Client: Which surface does the binder cover? The target is a bacterial two-component sensor histidine kinase, possibly just one domain of it, and the design is a 67-residue minibinder.

Target: MRSTLNLLTMLTLGILVLGGWRVYADARQEDRMISTARIAKERLHSEIRLRSALDGNDVTAQGWVRDVPIEWFNPVPMNPWFESTERRWLEIAAPEDGRRRDPREIAVSRPDQAAWWFNPGNGEVRARVPQLGTSAATQALYDLVNH

Starting binder: RRFGRAAFYFDLIFQFFFDFRRDFRLFRLERRRNGYFRDRDRYDGDFLFYFFYPFYKFLEKLFQLAQ

Predicted starting complex, target first:
């Protein structure tokens, strides 16, 4: 009677503590992944700036390289949410998108979408993010990683 | 009979965590994006209230149902 009630209370508190800890741990992991992505983005952007300034044989009228070979990097800039080898590592914006600061799709929704986006028209580099449960959360994550 | 109520009870706990995880994630991401959360006093205060208050209200609800 009272022992059963105490057991239920203890079990409930245990579940809430463990569940709460799991939510907290997931939040910390997400913060680490955001930091990792921001660092990788800065490495990608810095190398593009350097290569555009040094030898610009194949630069746009705005002074940005037209292509970014993966061989420029050791280690490769890693988007922590996307590790597929079938995925293009970088999307280069088409000339008709040369004024865009952000890709048309900010999240990866298809397996063939690149995890990184670069616009040679303005020099902007962006990381795509995973789709979250709401578009508001997806946008917030994208903004935290890219802005 | 009693186990049927137990299954309903744990289903409530599971649903609480699903909803809370979703809402807390959005709260964190939007507050960080807007610059309201730094690694300072305001973030700690809002975190304690926003994280722990829903647990308190859920416990209160559960104990009412257990009566």

Consultant: Mostly one helix. It is largely nonpolar from target Leu8 to Tyr24, then turns charged around Asp26, Glu30 and Asp31. Beside the charged stretch lies a patch including Ala140, Leu141 and Leu144. Both binder helices lay aromatic side chains along the nonpolar part, and the first brings arginines to the acids. All structures and outcomes here are computed, and none has been checked by experiment.

Client: The first trial is Pro54Asn, in the binder's second helix. The proline has no stable contact with the target. What happens?

Consultant: Predicted binding is improved, and this becomes the running best. Asn54 makes no stable contact either, but the interface shifts: binder Phe24 reaches target Ala27, while binder Phe51 and Phe55 leave Gly20. The contacts offer no clear explanation, though removing a proline may let the helix form more regularly.

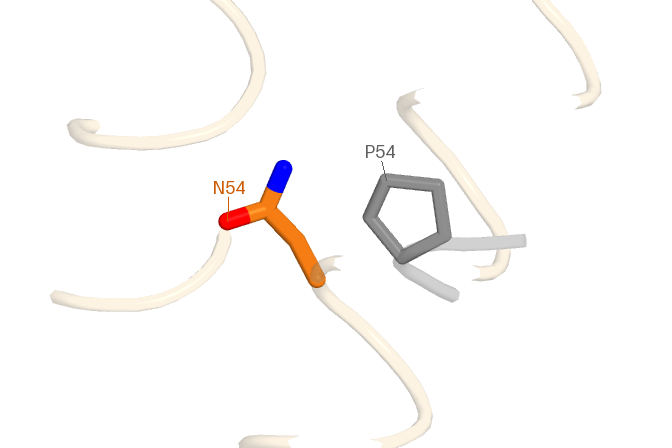
Pro54Asn, with the old side chain gray and the new one orange; target residues, blue in close-ups, are too distant to appear here. Here and below, any dashes link polar atoms that lie close in one sampled model; the text goes by what most predictions agree on, which may be fewer bonds.

Client: What about Phe47Leu? That second-helix ring rests on target Gly20 and Tyr24.

Consultant: It is predicted to bind worse. Leucine keeps Tyr24 but loses Gly20, and binder residues 43 and 44 also let go of Tyr24. Glycine leaves a hollow on a helix surface, which a broad ring probably covers better.

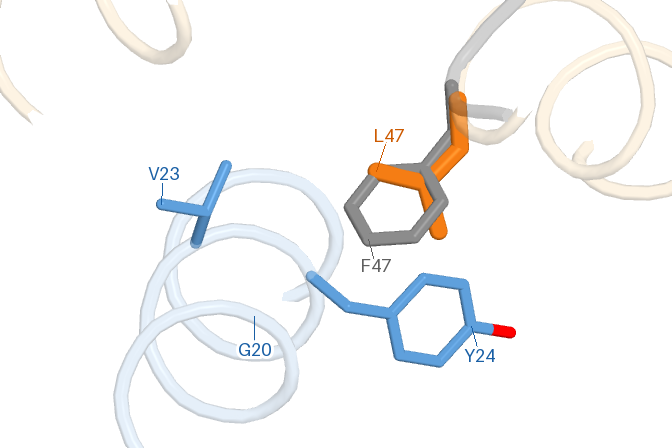
Phe47Leu with target Gly20, Val23 and Tyr24.

Client: In the first helix, Arg32 forms a salt bridge with target Asp31 and lies against Leu144. How does Arg32Lys fare?

Consultant: Predicted binding is essentially unchanged, so arginine stays. Lysine touches both residues without the salt bridge, suggesting that this pairing adds little.

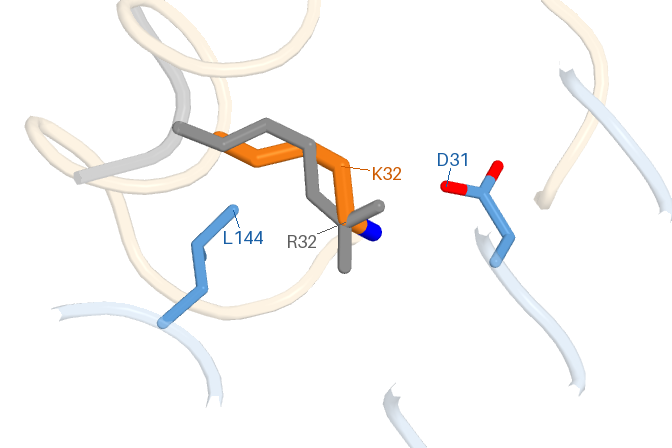
Arg32Lys with target Asp31 and Leu144.

Client: And Asp44Phe, in the second helix? The aspartate touches target Tyr24 and hydrogen-bonds to it.

Consultant: Predicted affinity increases, and the change is kept. Phe44 sits against Tyr24 without the hydrogen bond. Further along, binder Phe51 gains target Leu16 and Gly20, and binder Phe58 gains Thr12. A ring may suit the tyrosine better than a charge does, helping the whole helix settle.

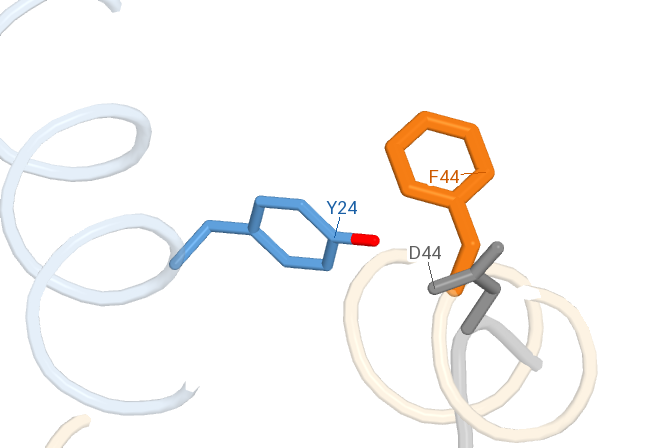
Asp44Phe with target Tyr24.

Client: So Phe51 now covers target Leu16 and Gly20. What does Phe51Val do?

Consultant: Predicted binding is sharply reduced. Valine holds no lasting contact with the target, and binder Phe58 loses Thr12. It is probably too short to span the gap, and its branching near the backbone is also less favorable in a helix.

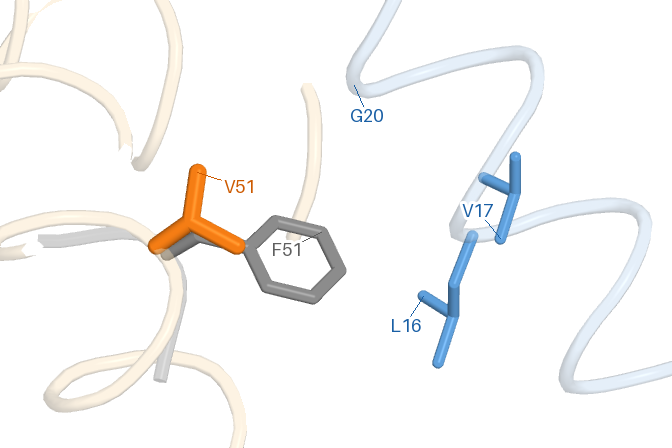
Phe51Val with target Leu16, Val17 and Gly20.

Client: Next comes Arg21Gln, in the first helix. In the running best, the arginine leans on target Val23.

Consultant: This one ranks lower. Glutamine still touches Val23, although binder Phe58 slips off Leu16, so the local contacts leave the result unexplained. Arg21 pairs with target Asp26 in the starting design, and some longer-range attraction may remain that glutamine cannot supply.

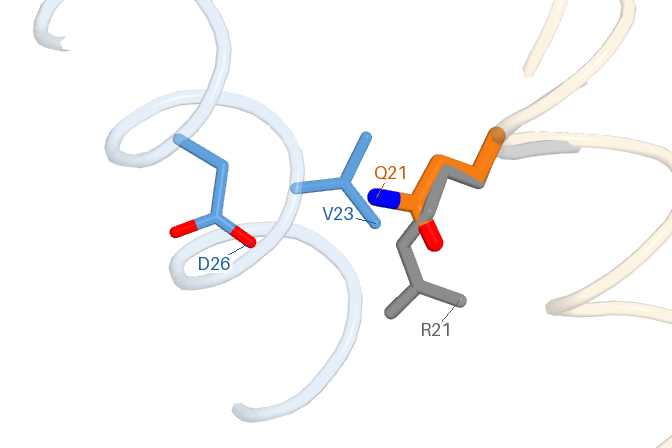
Arg21Gln with target Val23 and Asp26.

Client: Its neighbor Phe20 also touches target Val23. What comes of Phe20Ala?

Consultant: Predicted affinity decreases. Alanine falls short of the target. Binder Phe47 picks up Val23, but Phe58 loses Thr12 and Leu16. A methyl group seems too little to fill this space.

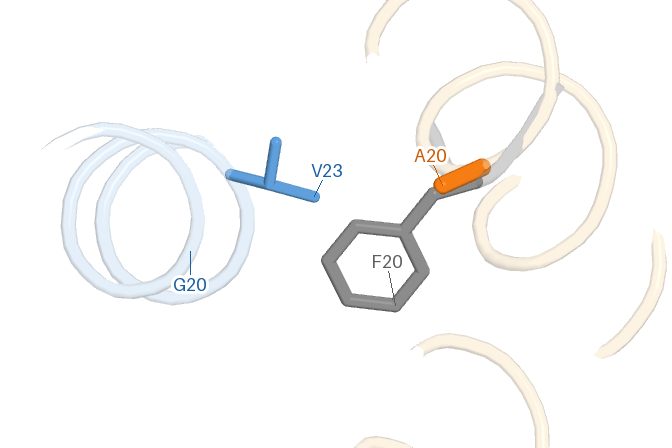
Phe20Ala with target Gly20 and Val23.

Client: In the binder's loop, Tyr43 contacts target Tyr24 and hydrogen-bonds to Asp31. How about Tyr43Thr?

Consultant: It ranks about level with the running best and is not adopted. Threonine still touches Tyr24 and hydrogen-bonds to both target Arg28 and Asp31. A small hydroxyl-bearing residue can apparently stand in for the large one.

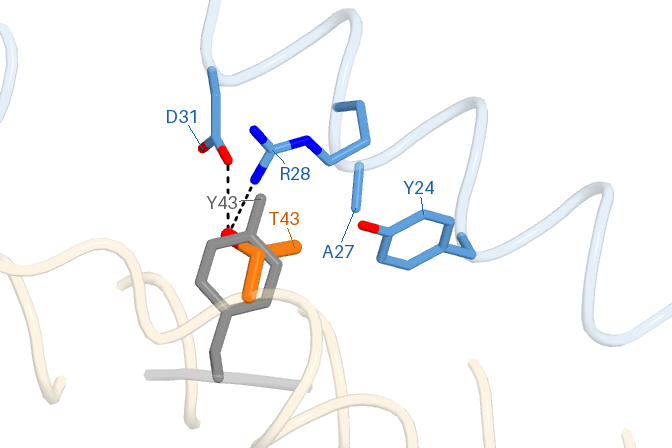
Tyr43Thr with target Tyr24, Ala27, Arg28 and Asp31.

Client: Back to Phe47, lying over target Gly20 and Tyr24. What does Phe47Tyr give?

Consultant: No real difference in predicted binding, so phenylalanine remains. Tyrosine preserves both contacts and adds hydrogen bonds to the backbone of target Gly20 and Trp21. Alongside the leucine result, this suggests that the ring is what counts. The new bonds may merely repay the cost of taking the hydroxyl out of water.

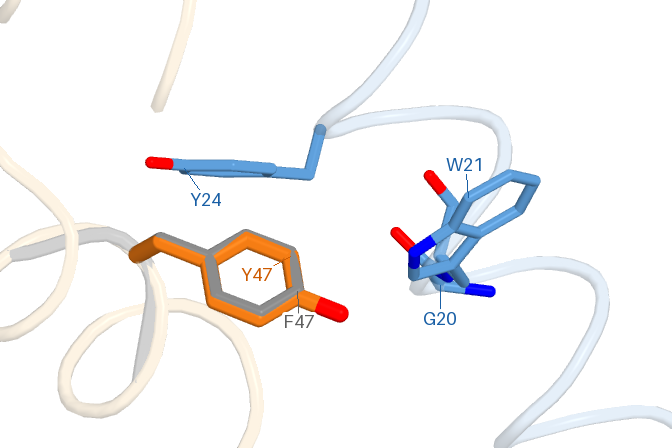
Phe47Tyr with target Gly20, Trp21 and Tyr24.

Client: And Phe17Leu? This first-helix ring spans target Ile15, Leu16 and Gly19.

Consultant: Predicted binding is reduced. Leucine retains only Gly19, and binder Phe58 comes away from Thr12 and Leu16. The ring's breadth is probably what lets it cover the glycine while reaching the larger side chains nearby.

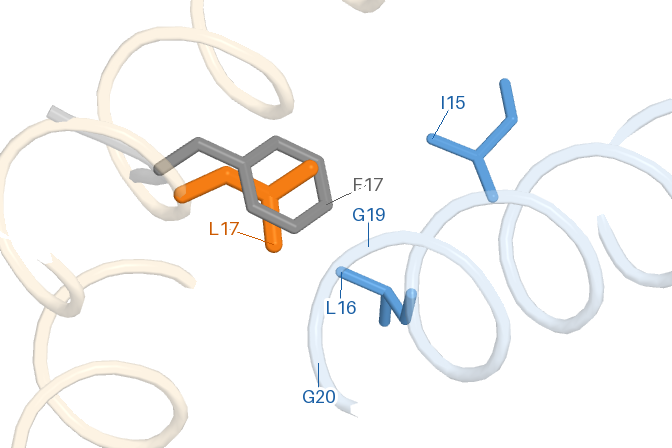
Phe17Leu with target Ile15, Leu16, Gly19 and Gly20.

Client: Further along that helix, Leu29 touches target Leu144. What is the result of Leu29Phe?

Consultant: The design is predicted to bind better and becomes the running best. Phe29 reaches target Glu30, Ala140 and Leu141 as well as Leu144. Binder Arg32 gains Ile34 and a hydrogen bond to Ser35, although binder Leu26 and Arg33 lose contacts with nearby alanines. The larger side chain seems to fill the space between the two target helices more fully.

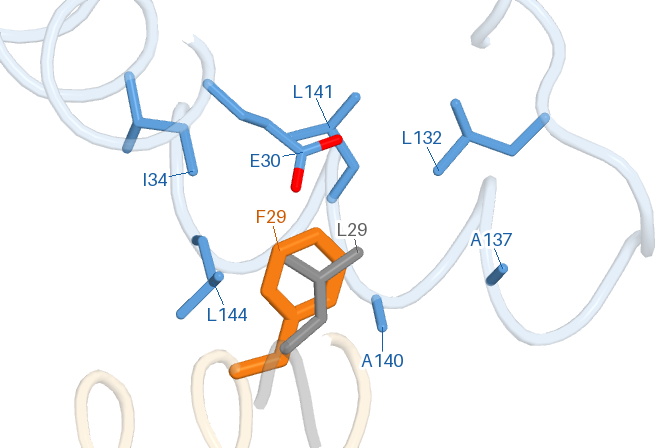
Leu29Phe with target residues including Glu30, Ala140, Leu141 and Leu144.

Client: Position 20 still has its phenylalanine against target Val23. What about Phe20Leu?

Consultant: It ranks higher and is carried forward. Leucine keeps Val23. Elsewhere, binder Phe29 gains Ile34, and binder Arg42 forms a backbone hydrogen bond with Tyr24 as Tyr43 loses its contacts. Given the alanine result, I infer that this spot needs enough nonpolar bulk to reach Val23, with leucine fitting more comfortably than a ring.

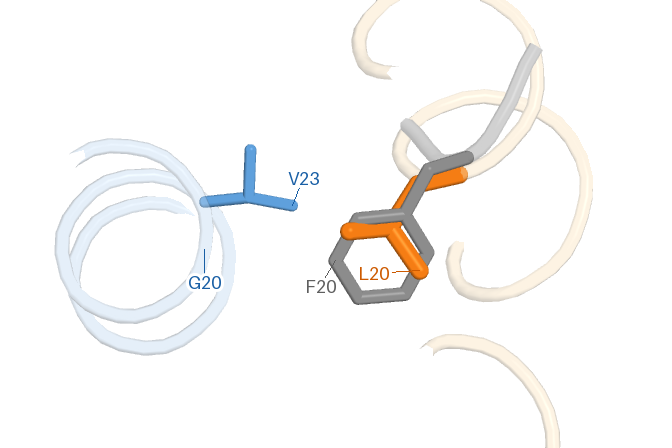
Phe20Leu with target Gly20 and Val23.

Client: Binder Arg32 now pairs with target Asp31, hydrogen-bonds to Ser35 and touches Ile34 and Leu144. How does Arg32Gln compare?

Consultant: Predicted affinity stays about the same, and the running best stands. Glutamine hydrogen-bonds to Asp31 and keeps Leu144, giving up Ile34 and Ser35. A long polar side chain seems sufficient, even without a charge.

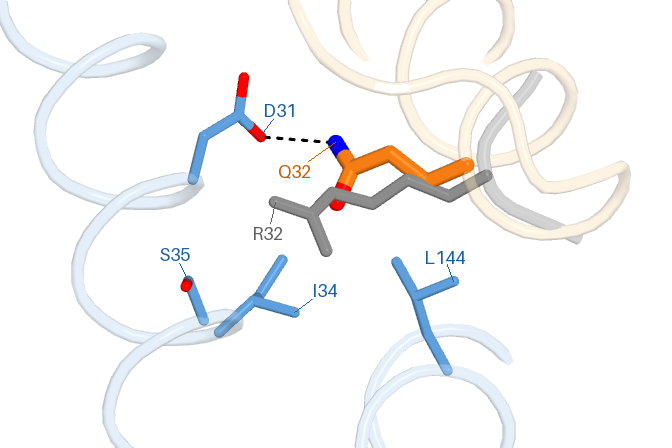
Arg32Gln with target Asp31, Ile34, Ser35 and Leu144.

Client: Then Arg42Asp, in the loop. Besides its backbone bond with target Tyr24, the arginine lies against target Arg28, which is also positive.

Consultant: Predicted binding is unchanged, so the arginine is retained. Aspartate removes the like-charge pairing but only grazes Tyr24, while binder Tyr43 regains Tyr24, Arg28 and Asp31. The loop may simply be trading one arrangement for a comparable one.

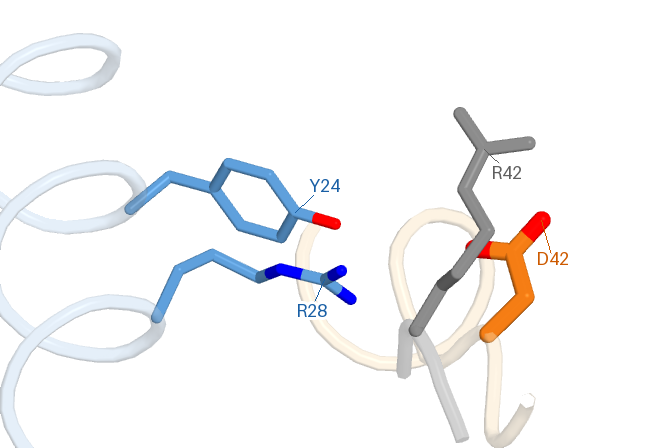
Arg42Asp with target Tyr24 and Arg28.

Client: The binder has its own Arg28, in the first helix, with salt bridges to target Glu30 and Asp31 and a hydrogen bond to the Ala27 backbone. What does Arg28Ile do?

Consultant: It is predicted to bind far worse. Isoleucine still touches Ala27 and Asp31, but the salt bridges and hydrogen bond are gone, and binder Arg25 loses Leu132. Placing a nonpolar group beside the acids, with their charged partner removed, is probably costly.

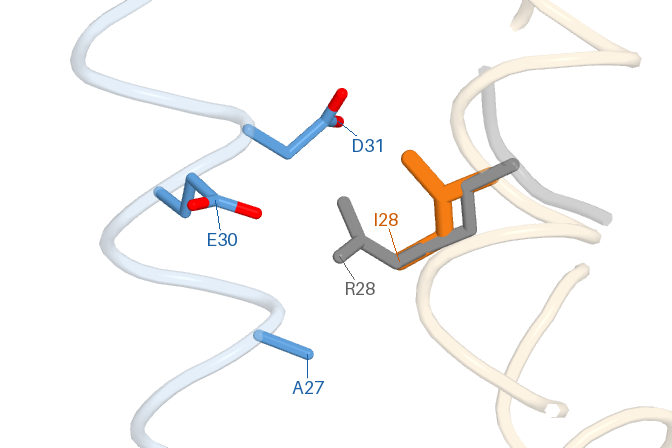
Binder Arg28Ile with target Ala27, Glu30 and Asp31.

Client: What about Arg32Lys on the current running best, where the arginine engages target Asp31, Ile34, Ser35 and Leu144?

Consultant: Again the ranking hardly moves, and arginine stays. This time lysine keeps the salt bridge, along with Ile34 and Leu144, and drops Ser35. Position 32 appears tolerant of all the long polar residues tried, with or without that bridge.

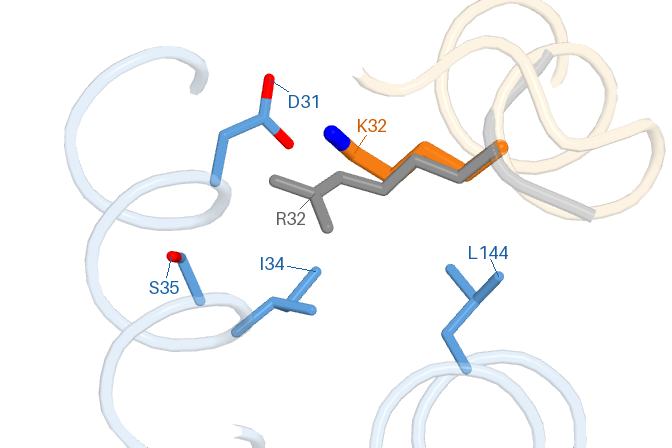
Arg32Lys with target Asp31, Ile34, Ser35 and Leu144.

Client: Loop residue Asp39 hydrogen-bonds to target Ser35. How does Asp39Pro turn out?

Consultant: Predicted binding is much the same, and the change is not taken up. Proline has no consistent contact with the target. The lost bond probably contributes little, since water can readily replace such a partner.

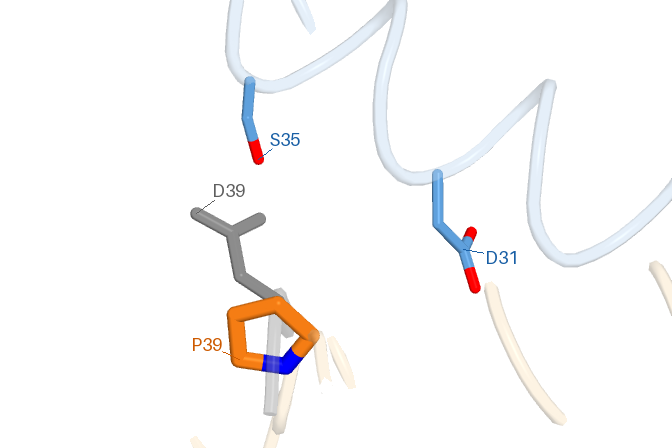
Asp39Pro with target Asp31 and Ser35.

Client: And Phe47Leu on this running best, where the ring covers target Gly20, Val23 and Tyr24?

Consultant: Predicted affinity decreases, as it does in the earlier setting. Leucine holds only Tyr24, and binder Phe29 and Arg32 both lose Ile34. Seeing this in both backgrounds strengthens the case for an aromatic ring here.

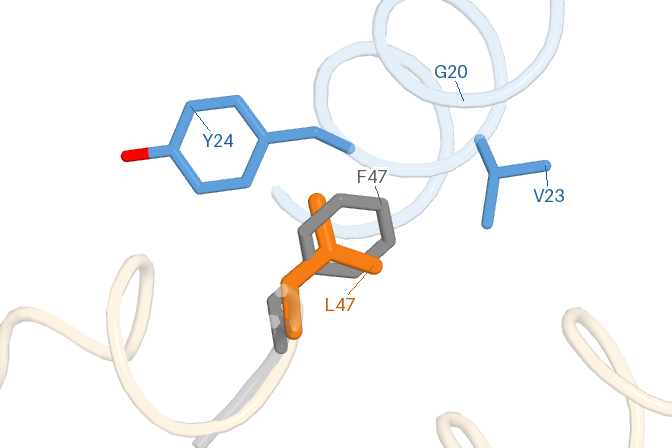
Phe47Leu in the later background, with target Gly20, Val23 and Tyr24.

Client: Which design comes out best overall?

Consultant: The one carrying Phe20Leu + Leu29Phe + Asp44Phe + Pro54Asn. It is predicted to bind far better than the start, and its interface is modelled with confidence.

Final binder: RRFGRAAFYFDLIFQFFFDLRRDFRLFRFERRRNGYFRDRDRYFGDFLFYFFYNFYKFLEKLFQLAQ

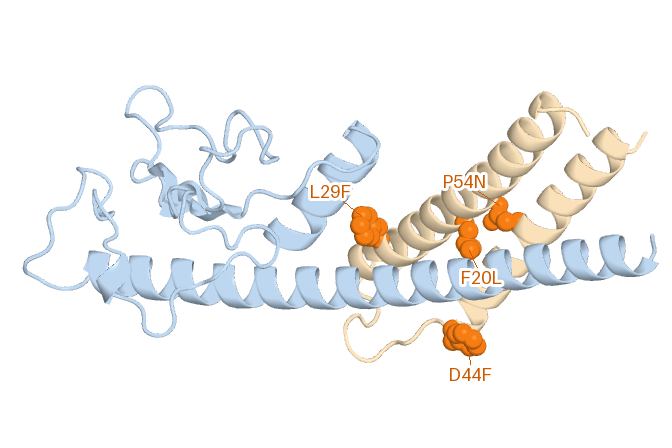
The final complex, with the target pale blue, the binder pale orange and the side chains that differ from the start as orange spheres.

Client: So what does this target want from a binder?

Consultant: The predictions favor broad aromatic rings along the target's nonpolar helix, especially over its glycines: binder Phe17 across Ile15, Leu16 and Gly19, Phe51 on Leu16 and Gly20, and phenylalanine or tyrosine at 47 over Gly20 and Tyr24. They also favor Phe44 against Tyr24, Phe29 between Ile34 and the Leu141 and Leu144 patch, and the medium-sized Leu20 on Val23.

At the acidic stretch, they favor binder Arg28 bridging target Glu30 and Asp31. Arginine is also preferred to glutamine at 21, and asparagine to proline at 54, for less certain reasons. Binder positions 32, 39, 42 and 43 tolerate the changes tried, and extra hydrogen bonds alone bring no clear predicted gain. The changes to avoid, on these predictions, are smaller aliphatic residues at 17, 47 and 51, alanine at 20, and a nonpolar replacement for the binder's Arg28.